User: My target is plastocyanin from Actinomycetes, a small copper protein of electron transfer, and my binder is a nanobody.

Target: MSTQHTVLIRNFAFVPNDLVINAGDSVAWTNQDSITHTATSDASPPVWDTGDILPGRTSSPITFQTLGTFPYHCRIHPDMRAGLMVIVSGG

Starting nanobody: EVQLVESGGGLVQPGGSLRLSCTTSTSFSNLIVAGWYRQAPGKQRELVASIFRSGRTYYADSMKGRFTISRDNARNTVFLEMNNLTTEDTAVYYCNADFPRSRYSSSQYWGQGTQVTVSS

What is the site like?

Advisor: It is mostly strand surface, including target D18, V20, T69, P71, H73, R81, G83, M85 and I87, bordered by loop residues such as D42 and P78. Numbering is sequential along each chain, not by an antibody scheme. All structures and binding effects here are computed and would need testing by experiment.

User: Each step changes the nanobody and is compared with the reference, the best design so far. Would F52H be worth keeping?

Advisor: No, predicted binding declines sharply. In CDR2, F52 rests against target D18, V20 and G83. Histidine gives no reliable bound structure, perhaps because it is too polar for that patch.

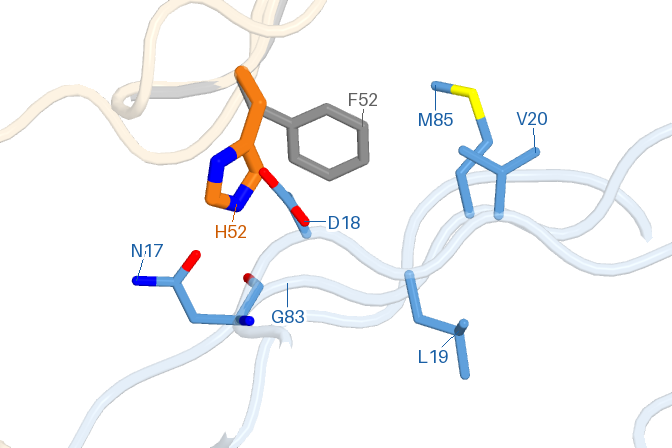
F52H overlaid on the reference pose near target D18, V20 and G83, with the old side chain gray, the new orange and target residues blue. In every panel, a dashed line is a polar contact in that particular model; the description keeps to bonds found in a majority of the models.

User: Is D98L an improvement or a regression?

Advisor: A large predicted regression. D98 in CDR3 hydrogen-bonds to target T69 and touches P71. Leucine's side chain cannot make that bond, and the modelled placement becomes uncertain.

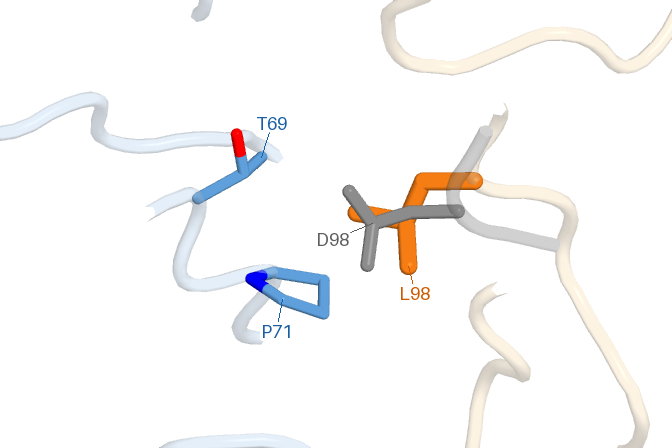
D98L beside target T69 and P71.

User: Would ordering F52K give me a better binder?

Advisor: No, a much worse one is predicted, with no dependable pose. A flexible, charged lysine probably cannot replace the flat ring over target V20 and G83, even with acidic D18 nearby.

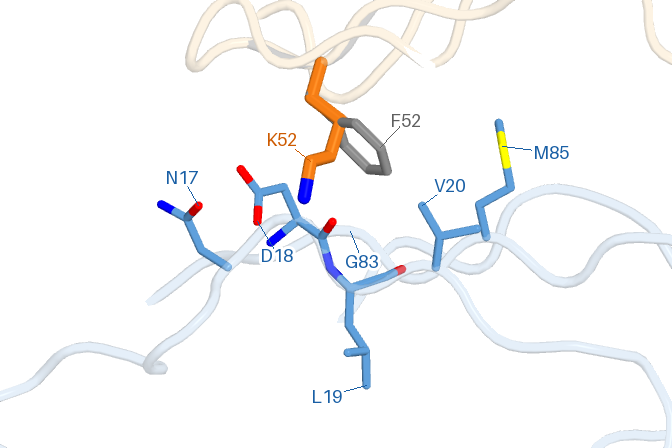
F52K overlaid on the reference pose near target D18, V20 and G83.

User: Does Q108R make the nanobody stick better?

Advisor: No, it makes predicted binding much worse. Q108 in CDR3 hydrogen-bonds to target T69. Arginine lies against T69 and bonds to its backbone, but binder D98 loses its own bond to T69, which may be the cost.

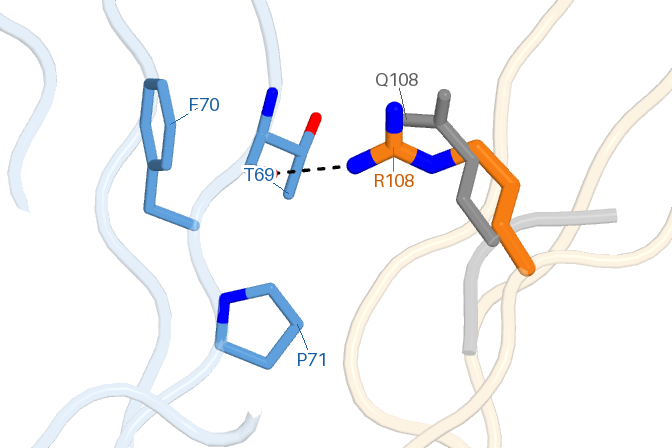
Q108R beside target T69, F70 and P71.

User: Would Q108A be worth adopting?

Advisor: No, computed binding falls steeply. Alanine makes no lasting target contact, and D98 again lets go of target T69. The two binder positions seem to work together.

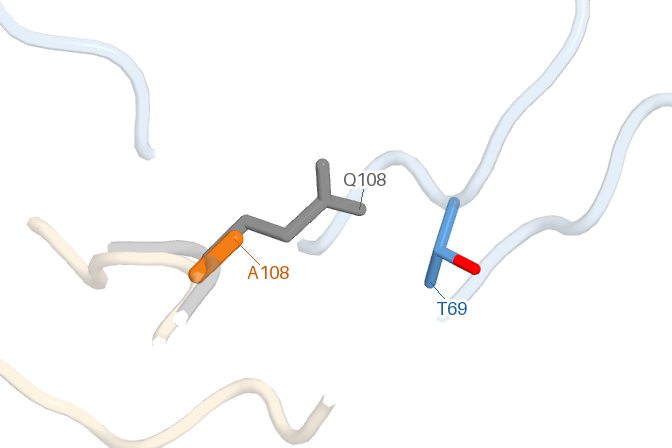
Q108A near target T69.

User: Is F52Y/Q108Y a gain or a loss?

Advisor: A large predicted loss. One change adds a hydroxyl to the ring over target V20, and the other puts a bulky ring by T69. No convincing complex emerges, and the blame cannot be divided.

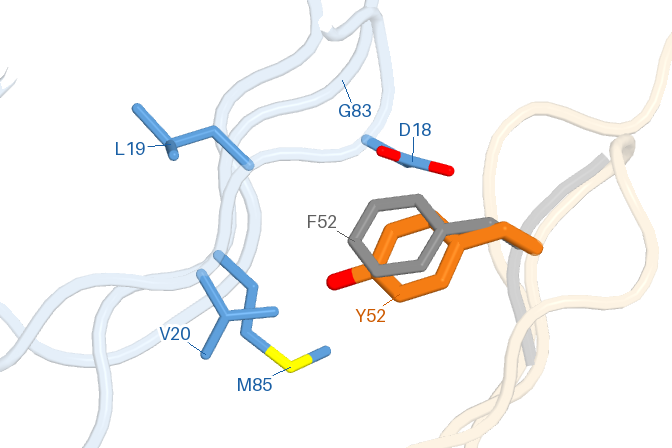
F52Y overlaid on the reference pose near target D18, V20 and M85.

User: Would Q108K give me a better binder?

Advisor: Yes, a better one is predicted, and it becomes the reference. Lysine keeps glutamine's hydrogen bond to target T69 and adds one to its backbone. Unlike arginine, it leaves D98's bond intact, perhaps because its tip is more compact.

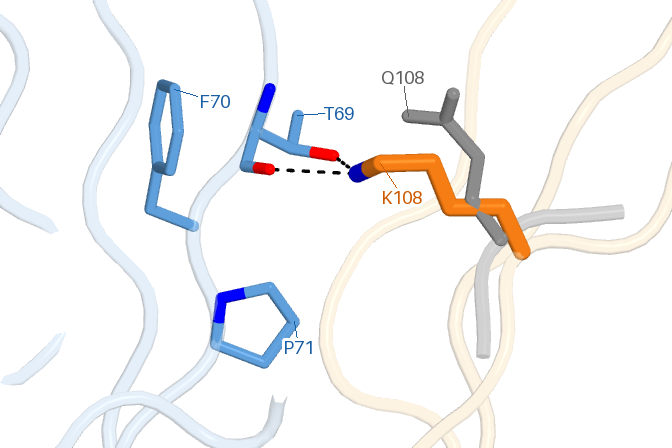
Q108K beside target T69, F70 and P71.

User: Does S105N/K108R tighten binding?

Advisor: No, predicted binding is far weaker, with no trustworthy pose. S105 in CDR3 only grazes target D42, S44 and R81, while K108 bonds to T69. Arginine's earlier showing makes it the likelier cause, though asparagine is not tested alone.

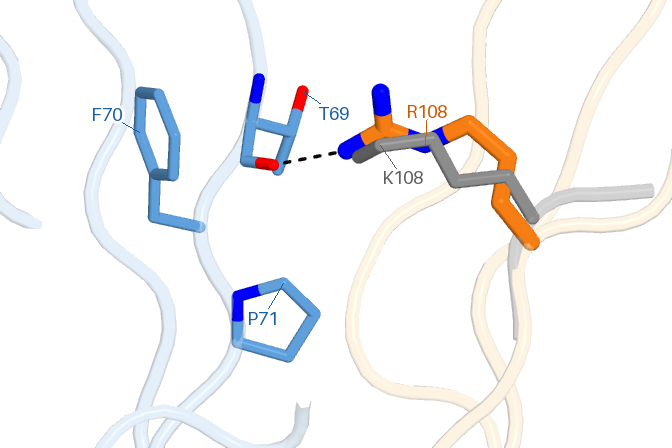
K108R beside target T69, F70 and P71.

User: Would S102E/Y104R be worth keeping?

Advisor: No, modelled binding declines greatly. In CDR3, glutamate preserves serine's backbone bond to target R81. Arginine keeps tyrosine's contacts with H73 and P78 and adds a bond to R75's backbone. However, binder S106 loses its backbone pairing with target D42, suggesting a shifted loop.

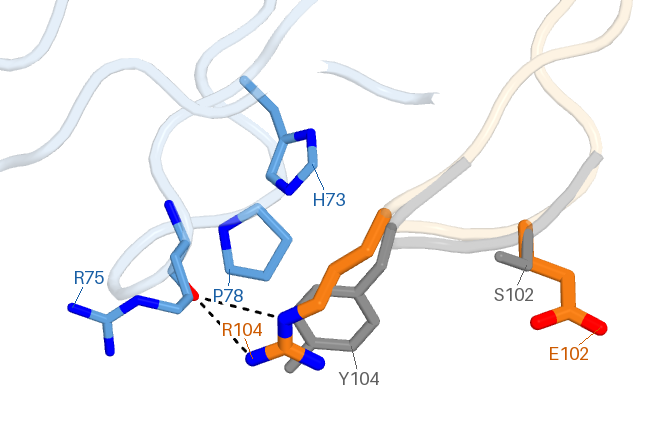
S102E/Y104R, with target H73, R75 and P78.

User: Is P100I an improvement or a regression?

Advisor: A predicted regression. Both residues lean on target R81, but the backbone bond between binder S106 and target D42 disappears. Proline's rigidity may hold CDR3 in shape.

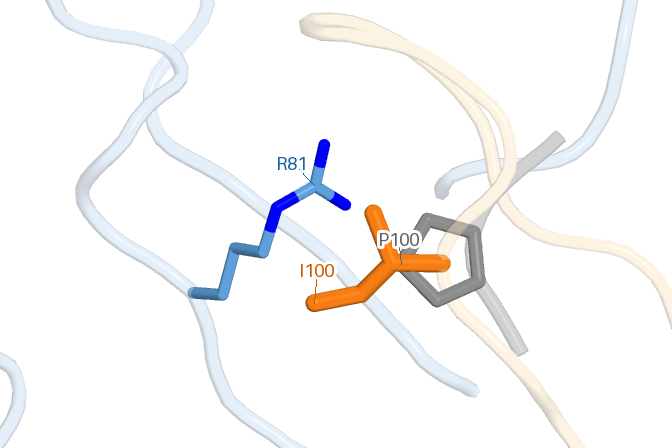
P100I beside target R81.

User: Would ordering D98Q/Y104V give me a better binder?

Advisor: No, a far worse one is expected, and its position on the target is unresolved. It removes both the carboxylate at target T69 and the ring against H73 and P78. Either could matter.

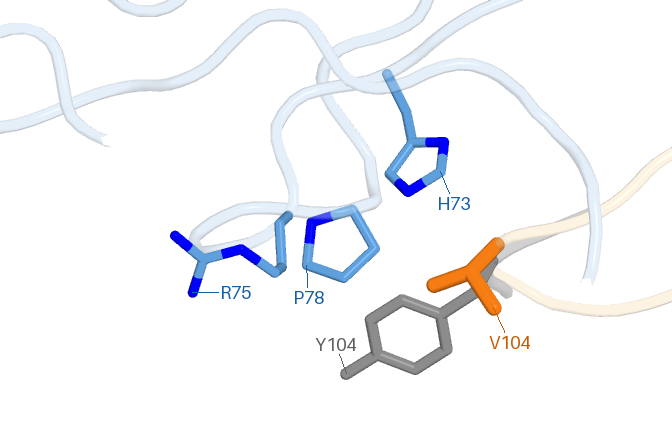
Y104V near target H73, R75 and P78.

User: Does V33I/S102T make it stick better?

Advisor: Yes, predicted binding improves, and both changes enter the reference. In CDR1, isoleucine keeps valine's contact with target T69 and also reaches G83, while threonine retains the backbone bond to R81. Fuller packing is a plausible reason, but neither change is isolated.

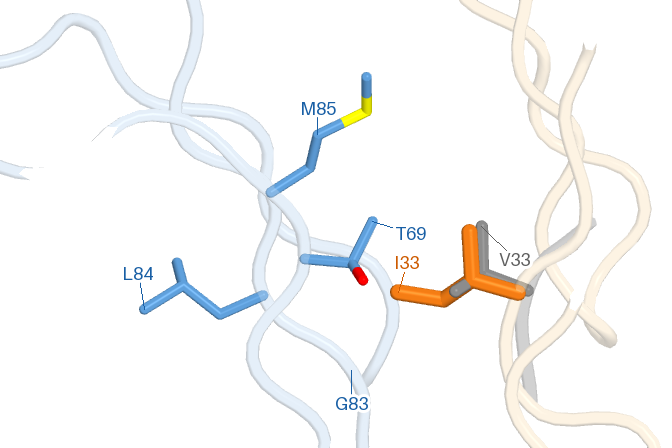
V33I near target T69, G83 and M85.

User: Would R103Y/K108D be worth adopting?

Advisor: No, predicted binding drops sharply, leaving no credible pose. In the reference, R103 of CDR3 touches target P78, forms a salt bridge with D79 and bonds through its backbone to R81. Tyrosine lacks that charge, while aspartate at 108 is probably too short for lysine's bonds to T69 and may repel binder D98.

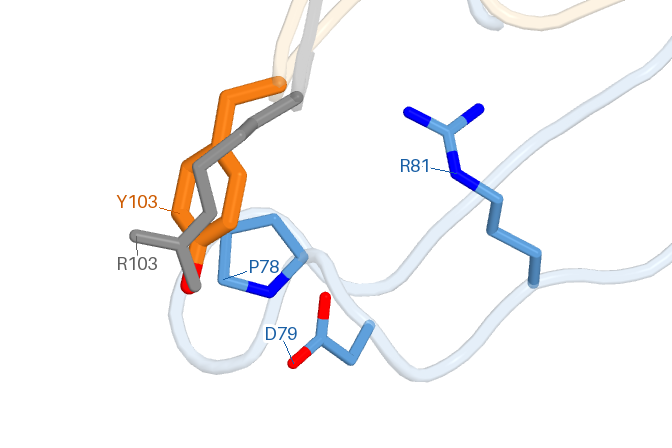
R103Y near target P78, D79 and R81.

User: Is Y58V a gain or a loss?

Advisor: A predicted gain, so it joins the reference. Y58 in CDR2 sits against target M85 and I87. Valine keeps those contacts and adds V20, while binder F52 now reaches M85. The smaller side chain seems to let these hydrophobic surfaces fit more closely.

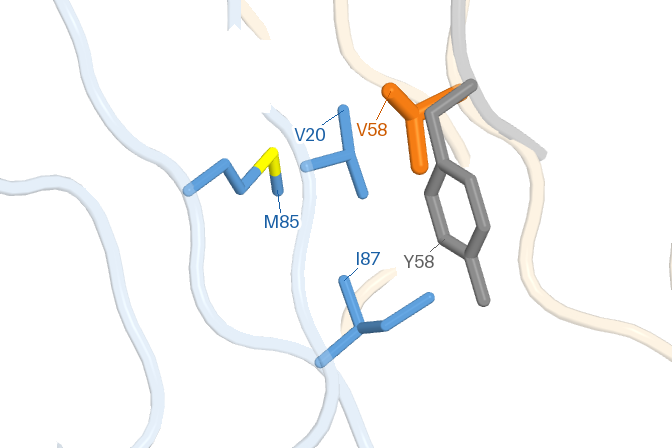
Y58V among target V20, M85 and I87.

User: Would V58I/P100D give me a better binder?

Advisor: No, a much worse one is predicted. Isoleucine keeps target V20 and I87 but loses M85. Aspartate gains a salt bridge with R81, yet binder S106 loses its backbone bond to D42, as with P100I, and now touches P71. The new charge pair apparently cannot offset these losses.

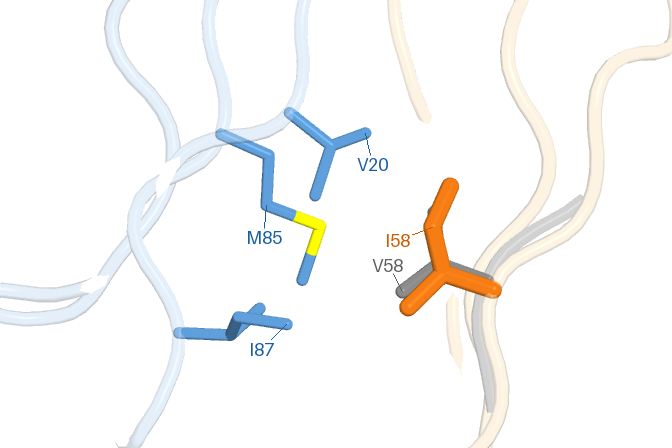
V58I among target V20, M85 and I87.

User: Does F52Y/S54T strengthen binding?

Advisor: No, computed binding is much weaker. Tyrosine bonds to the backbones of target L19 and M85 but gives up packing against V20 and M85. In the same loop, threonine keeps serine's bond to D18 with less contact, and binder I33 leaves G83. The added hydrogen bonds seem a poor trade for snug packing.

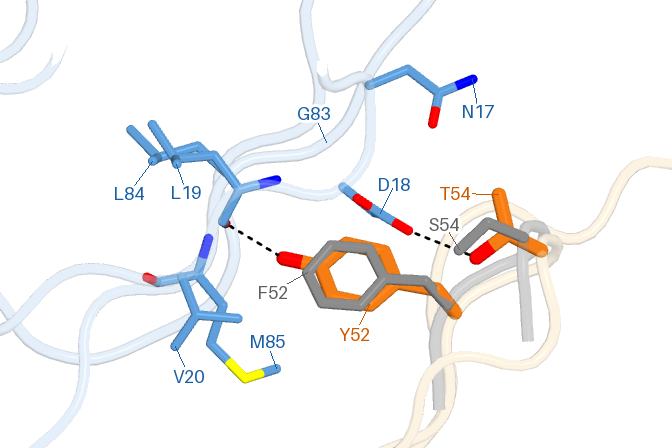
F52Y/S54T near target D18, L19, V20 and M85.

User: Would D98I be worth keeping?

Advisor: No, predicted binding declines heavily. Isoleucine touches target T69 and P71, but aspartate's hydrogen bond is gone. Binder K108 also loses a bond to T69 and I33 loses G83, although S106 gains P71. Aspartate may help position the lysine.

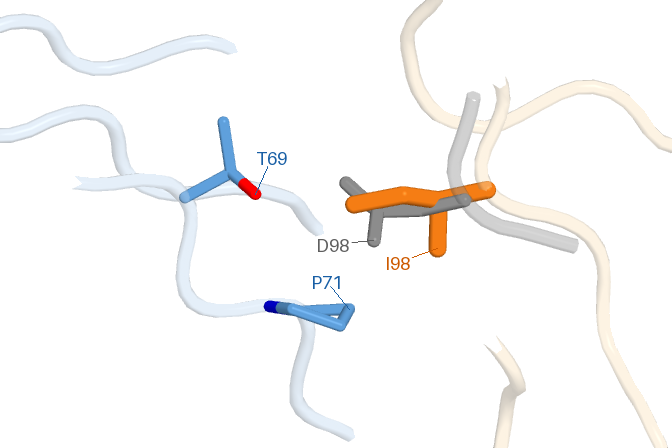
D98I beside target T69 and P71.

User: Is F52R an improvement or a regression?

Advisor: A large predicted regression, with no settled pose. Phenylalanine now covers target D18, V20, G83 and M85, and a charged group probably suits this largely nonpolar patch poorly.

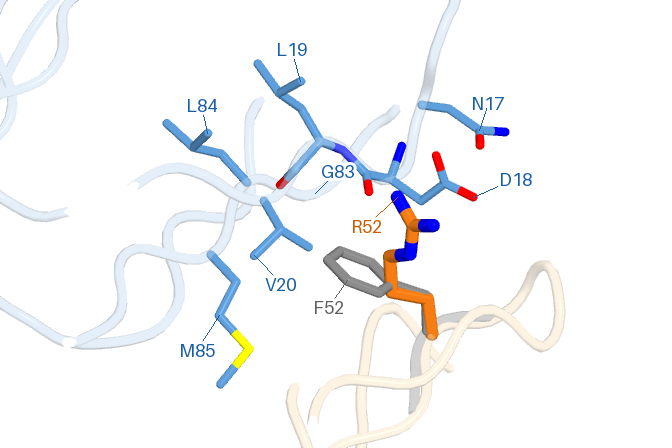
F52R overlaid on the reference pose near target D18, V20, G83 and M85.

User: Would ordering R103S/S106V give me a better binder?

Advisor: No, a far worse one is predicted. Serine retains arginine's contacts with target P78 and R81. Valine keeps the backbone pairing with D42 but loses the hydroxyl's bond to it, and touches P71 as binder D98 loses that contact. The missing hydroxyl may matter, but the changes are not separated.

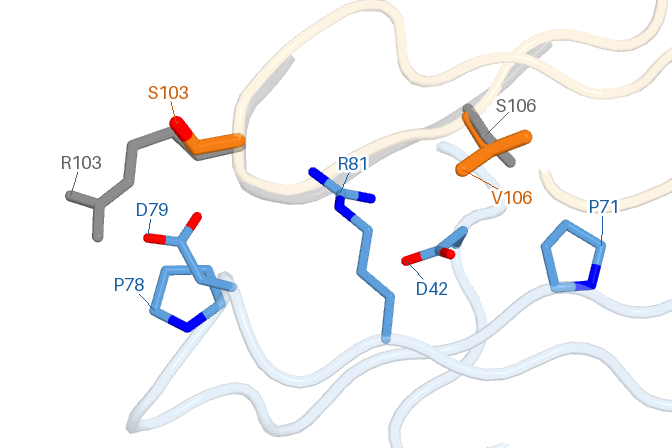
R103S/S106V with target D42, P71, P78 and R81.

User: Which design comes out best, and what does this target want?

Advisor: The best is V33I/Y58V/S102T/Q108K, predicted to bind far better than the start, with a confidently modelled interface.

Final nanobody: EVQLVESGGGLVQPGGSLRLSCTTSTSFSNLIIAGWYRQAPGKQRELVASIFRSGRTVYADSMKGRFTISRDNARNTVFLEMNNLTTEDTAVYYCNADFPRTRYSSSKYWGQGTQVTVSS

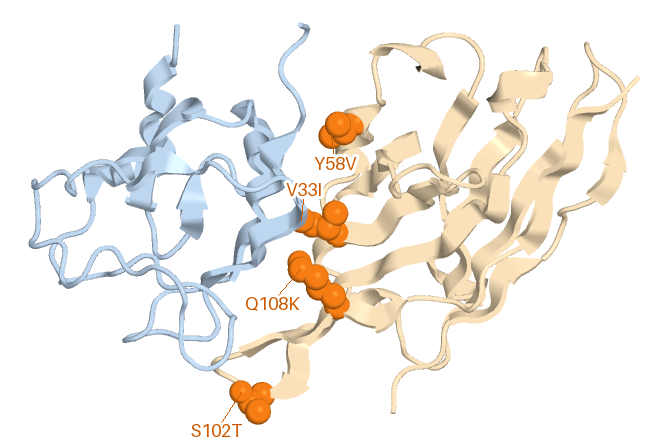
The final complex, with the target pale blue, the nanobody pale orange and changed side chains as orange spheres.

Over target V20, G83, M85 and I87, the predictions favor close hydrophobic packing: phenylalanine at binder 52, a small valine at 58, and isoleucine at 33, tested only alongside T102. Binder L47 and S50 also touch M85, while S54 and R56 hydrogen-bond to D18.

At target T69 they favor a polar pair, binder D98 and K108. Along CDR3 they favor keeping P100, backbone bonds from T102 and R103 to target R81, Y104 against H73 and P78, and S106 paired with D42, though several of these positions change only in combinations.

They argue against polar or charged replacements at 52, hydrophobic residues at 98, arginine or alanine at 108, and replacing proline at 100. A new hydrogen bond or salt bridge does not bring better predicted binding here when existing contacts are lost with it.